Researcher: A phenylalanine on a helix of our target, a bacterial molybdenum cofactor carrier, offers its ring to the strands of a 65-residue minibinder.

The target sequence is: MCPRPDQPVSPRPLTVLSGGQTGVDRAALDAALAAGVRVDGWCPAGRWAEDGPIPSRYPLRETASADPAVRTRLNVEAADAVLILSPRPLAGGTALTAEIARQRGVPLLVLDPWAETPADAAAWLRRLKPARVDVAGPRESEAPGIYAAAFRFLGAALS

The starting binder is: QEREFTAKVIDNGRELAKARLYKSDKGYSVEYRGKRLELEYLGDFKKAIAFYLPEEKLIVLYFKD

Predicted starting complex, target first:
């Protein structure tokens, strides 16, 4: 006798939010799009990122401010859950994301994509069933190689 | 016997190049910058097949549409 399979978790109710920066932000967008998961999010005025303007194929909404902290706050405020992919300790904009999530009482999970398993993220998403998850972490210049590591991690977690 | 596809070499979501992707019994490789390089298979997703290119630390995507 086989146990009944888990009920399918439809990826269509889930939306991945991102700030559009290099590194984890960009990996979240690309992994979600590859998986057929909806994407959204706020980005700075002018679509700024460290590698130039955020490519137009990402359907991000500009805030009125070029300050990345403004879009970071808006993304956390729009989210039902926050997933941070980063080595520890957290720094810069990633630390700001974590601080805002804690202040707002938004569920927060921090995982190191080089050391920890995508299964933990998948289980967390399956338990919480958020409509909108904000995915954040270092920009590529802060943690070289993080884009590819986060892409591999999220590809597995969102499957 | 290798099968050949056109894939994209991606750096932080930007297409650096189109590249020839090869599939054989021994796995996947890509011709990139004049070299034949081995790929790590990441998965067959709804919209793309994804690979990691360890020598360059880049993502390679074959888009299904």
């Amino acid at each position: 006798m086989c146990p009944r399979p888990d009920q399918p978790v439809s990826p269509r109710p889930l939306t991945v939010l991102s700030g559009g920066q290099t590194g984890v932000d960009r990996a979240a967008l690309d992994a979600a799009l590859a998986a057929g998961v909806r994407v959204d999010g706020w980005c700075p005025a002018g679509r700024w990122a460290e590698d130039g303007p955020i490519p137009s194929r990402y359907p991000l909404r500009e805030t009125a401010s070029a300050d990345p902290a403004v879009r970071t706050r808006l993304n956390v405020e729009a989210a039902d859950a926050v997933l941070i992919l980063s080595p520890r300790p957290l720094a810069g904009g990633t630390a700001l994301t974590a601080e805002i999530a804690r202040q707002r009482g938004v569920p927060l999970l921090v995982l190191d994509p080089w050391a920890e398993t995508p299964a933990d993220a998948a289980a967390w998403l399956r338990r919480l069933k958020p409509a909108r998850v904000d995915v954040a972490g270092p920009r590529e210049s802060e943690a070289p190689g993080i884009y590819a590591a986060a892409f591999r991690f999220l590809g597995a977690a969102l499957s | 016997q290798e099968r050949e596809f056109t894939a994209k070499v991606i750096d932080n979501g930007r297409e650096l190049a189109k590249a020839r992707l090869y599939k054989s019994d021994k796995g996947y490789s890509v011709e990139y910058r004049g070299k034949r390089l081995e790929l790590e298979y990441l998965g067959d997703f709804k919209k793309a097949i994804a690979f990691y290119l360890p020598e360059e630390k880049l993502i390679v995507l074959y888009f299904k549409d």

How do they meet?

Modeller: Every structure and outcome here is computed, with no affinity measurement behind it. That ring is target F151, met by binder L42, A50, I59 and L61. Binder residues 45 to 48 gather around target A34, while binder N12, G13 and R14 reach a more polar area around target R26 and D51. Each design is compared with the baseline, meaning the best so far.

Researcher: Pick the word for binding with the replacements N12D and L42R: stronger or weaker?

Modeller: Weaker, by a large predicted margin. Binder loop residue N12 normally hydrogen-bonds to the backbone of target G23, and strand residue L42 lies against target F151 and R152. The variant has no reliable pose. A charge clash at either place is plausible, with aspartate near target E140 and arginine near R152.

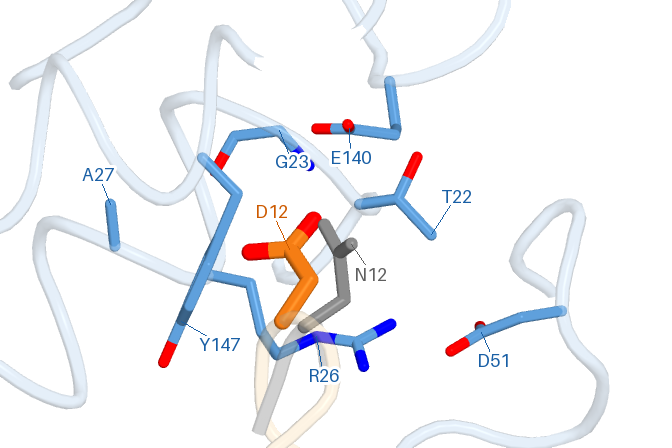
N12D is overlaid on the baseline pose near target G23, R26 and E140, with the old side chain gray, the new one orange and target residues blue. Each close-up shows one of several predicted models, with close polar atoms joined by dashes; the text goes by what most predictions agree on, which may be fewer bonds.

Researcher: What is your best estimate for N12H with I59Y: does it strengthen, weaken or preserve binding?

Modeller: Weakens it greatly, by this prediction. Binder N12 fits among target T22, E140 and Y147, and I59 reaches from its strand to target Y147, A148 and F151. Larger rings may crowd these places, but no dependable arrangement emerges to show which is responsible.

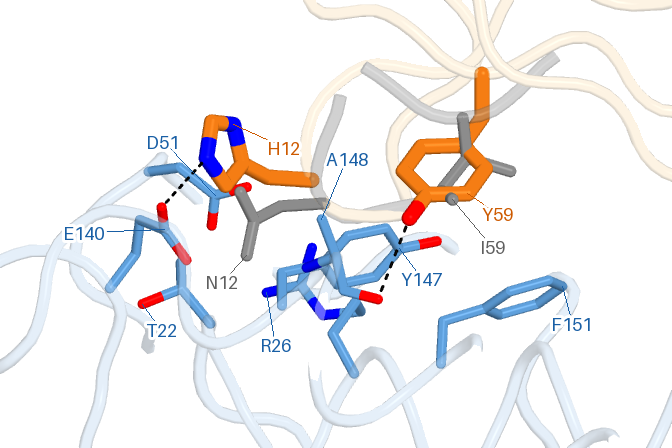
N12H and I59Y appear with target T22, E140, Y147 and F151.

Researcher: Would F45I with A50F bind more weakly than the baseline, or more strongly?

Modeller: Far more weakly, as modelled. Binder I45 keeps target A34 but trades G155 for A35, while F50, on the next strand, touches target A34 as well as F151. The binder shifts, and its K46 and K47 lose their backbone hydrogen bonds to A34. Redistributing bulk may pry that loop away.

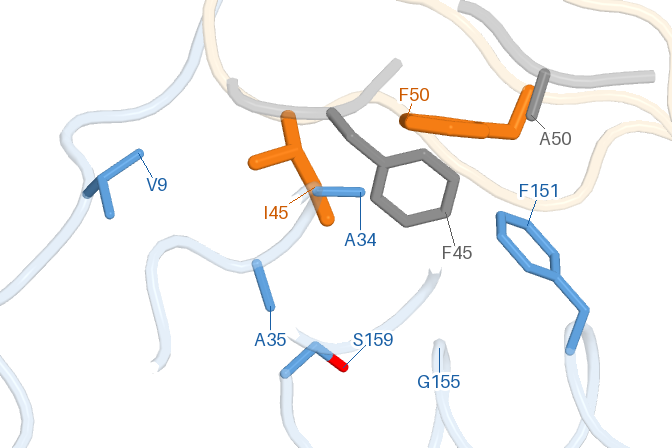
F45I and A50F appear with target A34, A35, F151 and G155.

Researcher: Should L42I with K46P go into affinity maturation?

Modeller: No; the pair is predicted to undermine binding. Binder I42 retains target F151 and R152. P46 rests against target A35 but loses the backbone hydrogen bond to A34. Proline has no amide hydrogen to donate, making it the likelier cause.

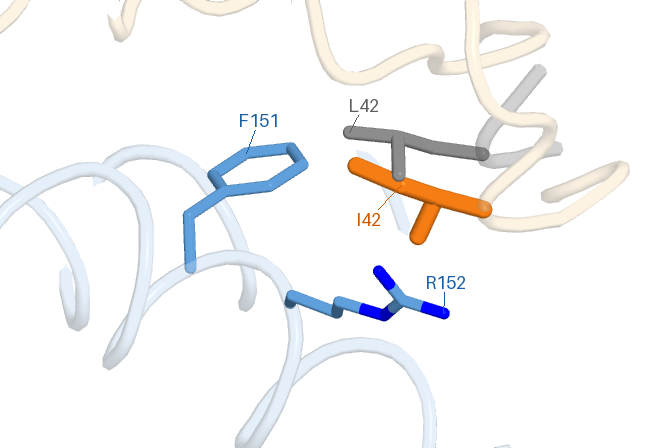
L42I sits beside target F151 and R152.

Researcher: Stronger or weaker for G13E with I59L?

Modeller: Much weaker, in the prediction. The backbone of binder G13 hydrogen-bonds to target R57 and Y147, and glycine allows loop shapes that glutamate may resist. Leucine could also fit differently against target Y147 and F151. Without a trustworthy pose, both remain inferences.

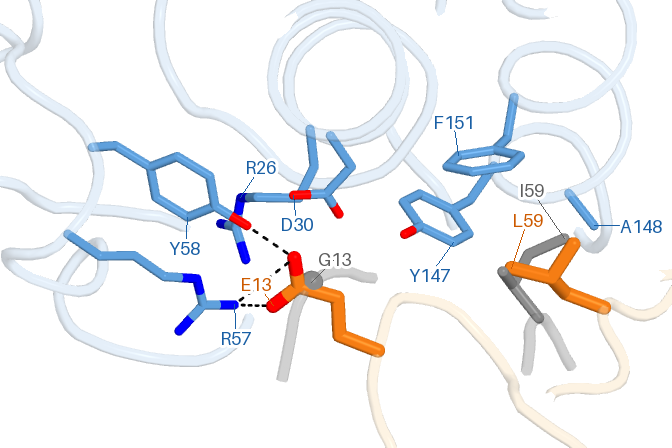
G13E and I59L appear with target R57, Y147 and F151.

Researcher: How do you estimate L42D with K46Y affects binding?

Modeller: It weakens predicted binding sharply, and no convincing complex forms. Aspartate at binder position 42 might seem a partner for target R152, but it removes leucine's nonpolar cover from F151. Tyrosine might separately disturb the binder loop at target A34.

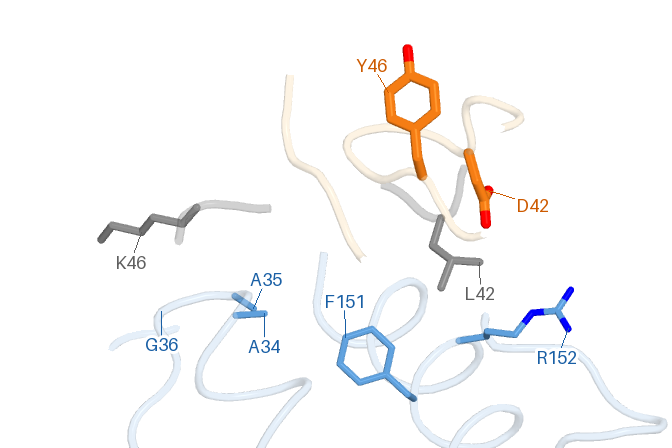
K46Y and L42D are overlaid on the baseline pose near target A34, F151 and R152.

Researcher: Would A48I with L61V bind more weakly or more strongly?

Modeller: Probably neither; predicted binding is roughly equal. Binder I48 touches target A34 as alanine does, while the shorter V61 no longer reaches F151. Binder F45 also loses target G155, and binder R14 loses some contacts. These changes seem tolerated together, but the baseline stays.

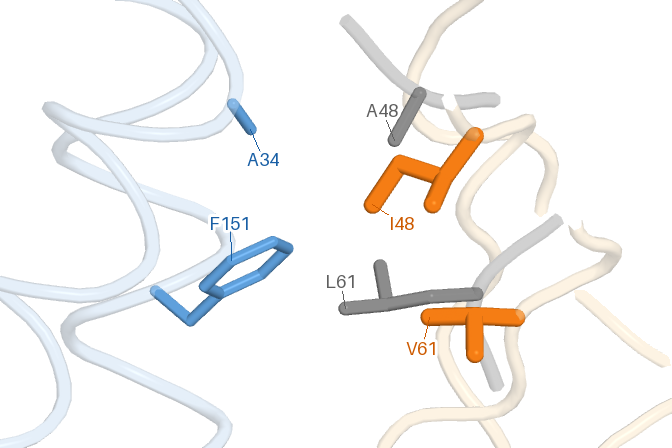
A48I and L61V appear with target A34 and F151.

Researcher: Is K57V with I59M worth carrying forward?

Modeller: No; modelled binding falls. On the binder strand, K57 only grazes target A148, and valine makes no lasting contact. M59 keeps target Y147 and F151 but loses A148. Binder F45 gains F151, while G13 loses its hydrogen bond to Y147. Neither replacement can be blamed alone.

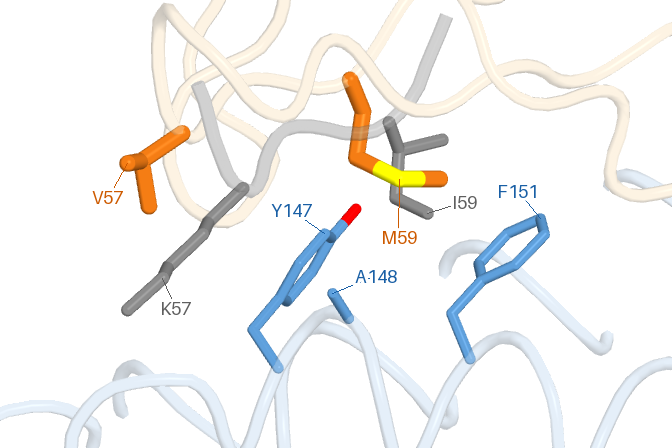
I59M and K57V appear with target Y147, A148 and F151.

Researcher: Which word fits R14V with I59V, stronger or weaker?

Modeller: Weaker, and the predicted drop is large. Binder R14 forms a salt bridge with target D51 and hydrogen-bonds to the backbone of D51, G52 and P53. Valine's side chain can do neither and merely brushes that loop. Binder V59 retains only target Y147, and G13 loses its bond to that tyrosine. Both shortenings probably cost something.

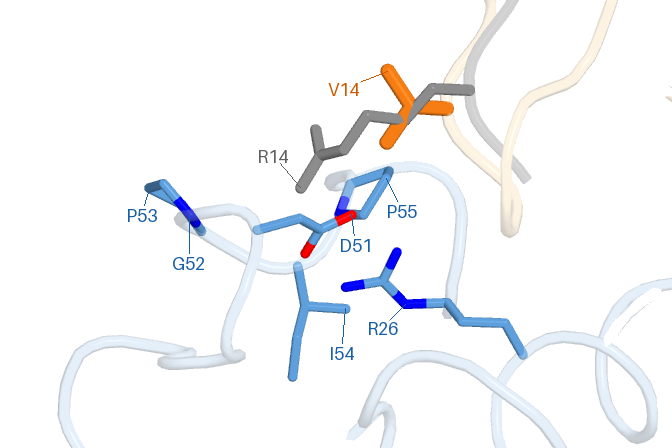
R14V faces target D51, G52, P53 and P55.

Researcher: Does Y41F with L42I strengthen, weaken or preserve binding?

Modeller: Preserves it, by this computed estimate. Neither ring at binder position 41 holds a contact with the target, and I42 covers target F151 and R152 as leucine does. The starting design remains the baseline.

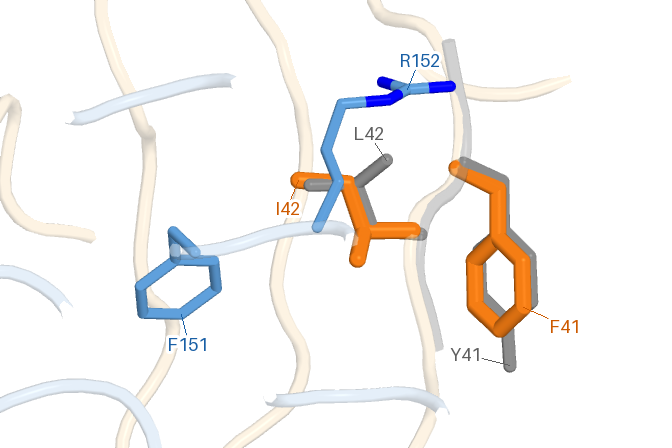
L42I and Y41F appear with target F151 and R152.

Researcher: Would F45W with K57P bind more weakly than that baseline, or more strongly?

Modeller: Probably neither; they are predicted to be about level. Binder W45 adds target F151 to A34 and G155, and P57 settles against target A148. However, hydrogen bonds from binder R14 to target G52 and binder K46 to target A34 disappear. Gains and losses may cancel, and neither replacement is kept.

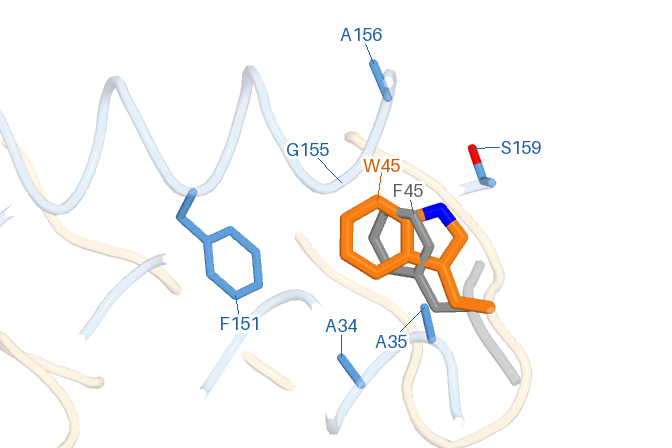
F45W sits beside target A34, F151 and G155.

Researcher: Should I59M with F63W go into affinity maturation?

Modeller: Yes; the pair is predicted to boost binding and becomes the baseline. Binder F63 has no lasting target contact, whereas the larger tryptophan reaches target L33 and A34. On the same strand, M59 touches target Y147 and F151, dropping A148, and binder F45 gains F151. Broader nonpolar coverage may explain it. Since I59M loses ground alongside K57V, methionine is no guarantee by itself.

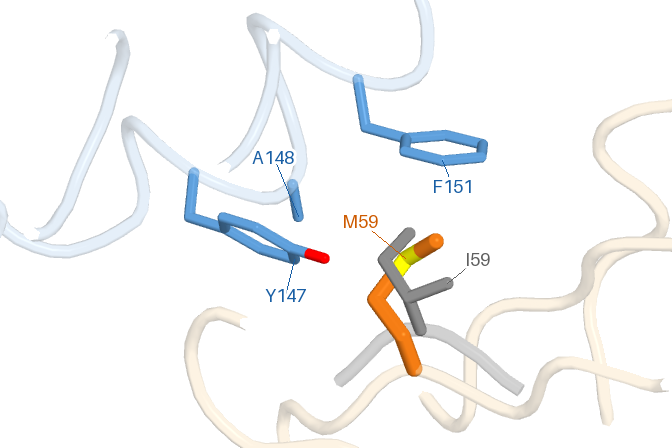
I59M sits beside target Y147, A148 and F151.

Researcher: On that baseline, is K8T with L42I stronger or weaker?

Modeller: Stronger, as predicted, so both are carried forward. Binder strand position 8 has no steady contact with the target before or after, and I42 meets the same target F151 and R152 as leucine. The contacts do not explain the gain.

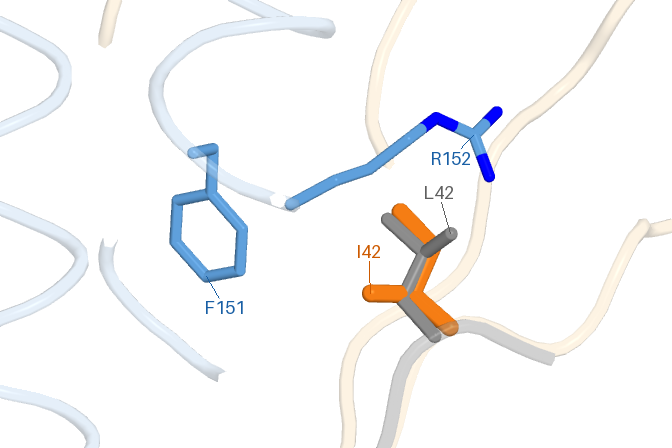
L42I appears with target F151 and R152.

Researcher: What is your estimate for R14K with Y52M?

Modeller: The pair greatly weakens modelled binding. Binder K14 still bonds to the backbone of target D51, but lacks the salt bridge and the bonds to G52 and P53. Binder M52, on a strand, keeps target A148 and trades R152 for F151. The binder shifts, bringing its E56 and L58 onto the target but pulling K46 off target A34 and A35. Either replacement could drive this.

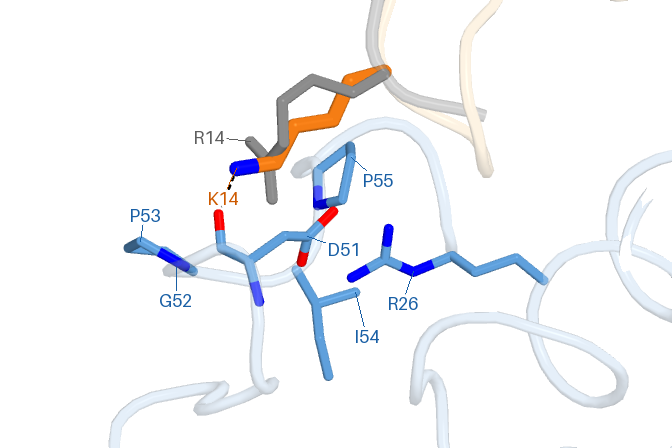
R14K faces target D51, G52 and P53.

Researcher: Would R14Q with K47M bind more weakly or more strongly?

Modeller: Probably neither; expected binding is similar, and the baseline stands. Binder Q14 gives up the salt bridge but hydrogen-bonds to target D51 and the backbone of P53. M47 loses target G36 yet keeps its backbone bond to A34, and binder G13 loses its baseline bond to target Y58. Hydrogen bonding at position 14 may therefore matter more than positive charge.

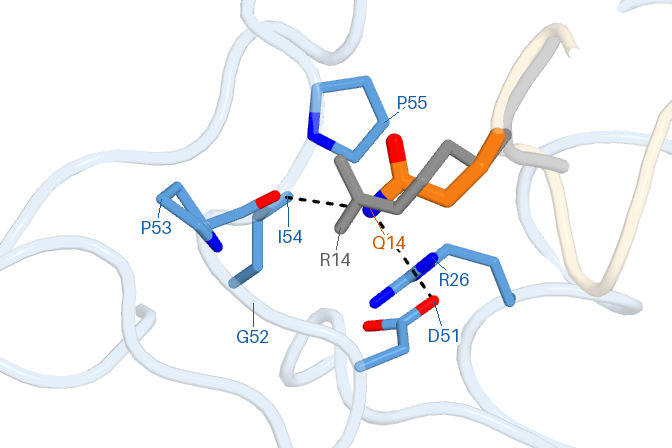
R14Q faces target D51, P53 and P55.

Researcher: Should K47R with W63F go forward?

Modeller: Optional; predicted binding seems unaffected, so the baseline is unchanged. Binder R47 keeps lysine's contacts with target A34 and G36. F63 lets go of target L33 and A34, and binder M59 loses the contact with target A148 that it has in this baseline. Tryptophan thus looks dispensable here, which cautions against crediting it alone for the earlier gain.

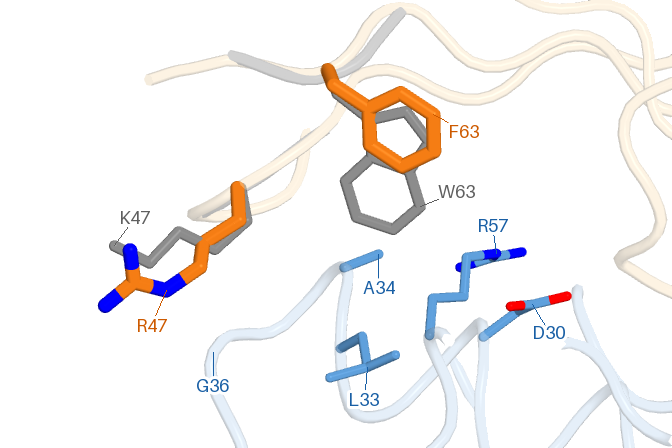
K47R and W63F appear with target L33, A34 and G36.

Researcher: Pick the word for K46F with A48K: stronger or weaker?

Modeller: Far weaker, by prediction. Binder K46 bonds through its backbone to target A34 and leans on A35, while A48 sits against A34. The variant cannot be placed with confidence. Burying lysine's charge where alanine or isoleucine fits may be costly, though phenylalanine could also upset the loop.

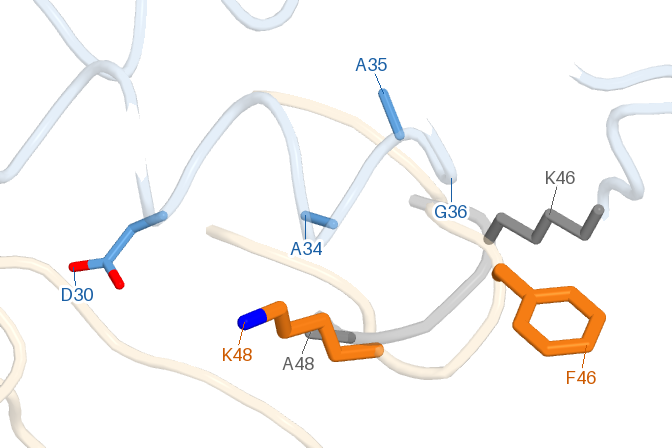
K46F and A48K appear with target D30, A34 and A35.

Researcher: Does G13D with M59L strengthen, weaken or preserve binding?

Modeller: Weakens it severely, by this computed estimate, leaving no reliable pose. In the baseline, binder G13 bonds through its backbone to target R57 and Y58, and M59 spans target Y147, A148 and F151. Aspartate may strain the loop or repel target D30. Yet both acidic replacements at 13 come with leucine at 59, so their effects cannot be separated.

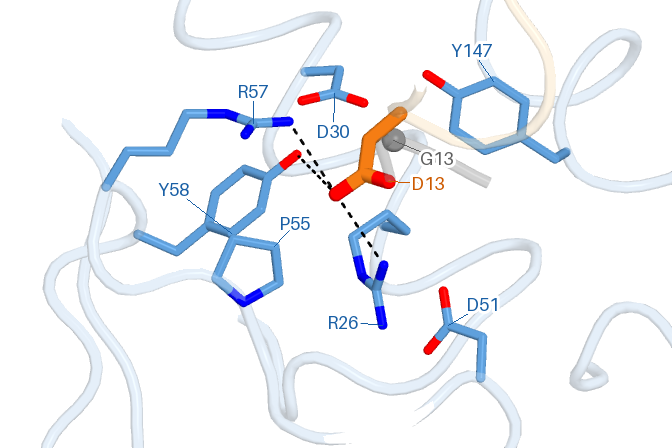
G13D sits near target D30, R57 and Y58.

Researcher: Which design comes out best overall?

Modeller: The one carrying K8T, L42I, I59M and F63W. It is predicted to bind far better than the start, with a confidently modelled interface.

Its sequence is: QEREFTATVIDNGRELAKARLYKSDKGYSVEYRGKRLELEYIGDFKKAIAFYLPEEKLMVLYWKD

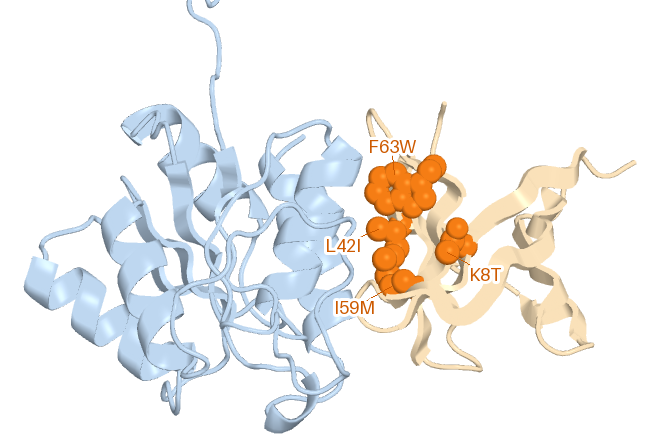
The whole final complex shows the target in pale blue, the binder in pale orange and side chains that differ from the start as orange spheres.

Researcher: What does this target want from a binder?

Modeller: The predictions favor nonpolar cover over target Y147, A148 and F151, supplied by binder isoleucine or leucine at 42, an aromatic ring at 45, small A50, and M59 in this combination. Binder Y52 lies against target A148 and R152, E40 pairs with R152, and W63 extends the cover to target L33 and A34 without appearing essential.

They also favor keeping binder N12 and G13, a hydrogen-bonding arginine or glutamine at 14 for the target's D51 loop, and a backbone at 46 and 47 that can bond to target A34.

They disfavor designs with charge at binder positions 12, 13, 42 or 48, histidine at 12, valine or lysine at 14, proline or aromatics at 46, a large ring at 50, and leucine, valine or tyrosine at 59. Every replacement comes paired with another, so these warnings are firmer for the pairs than for any single residue.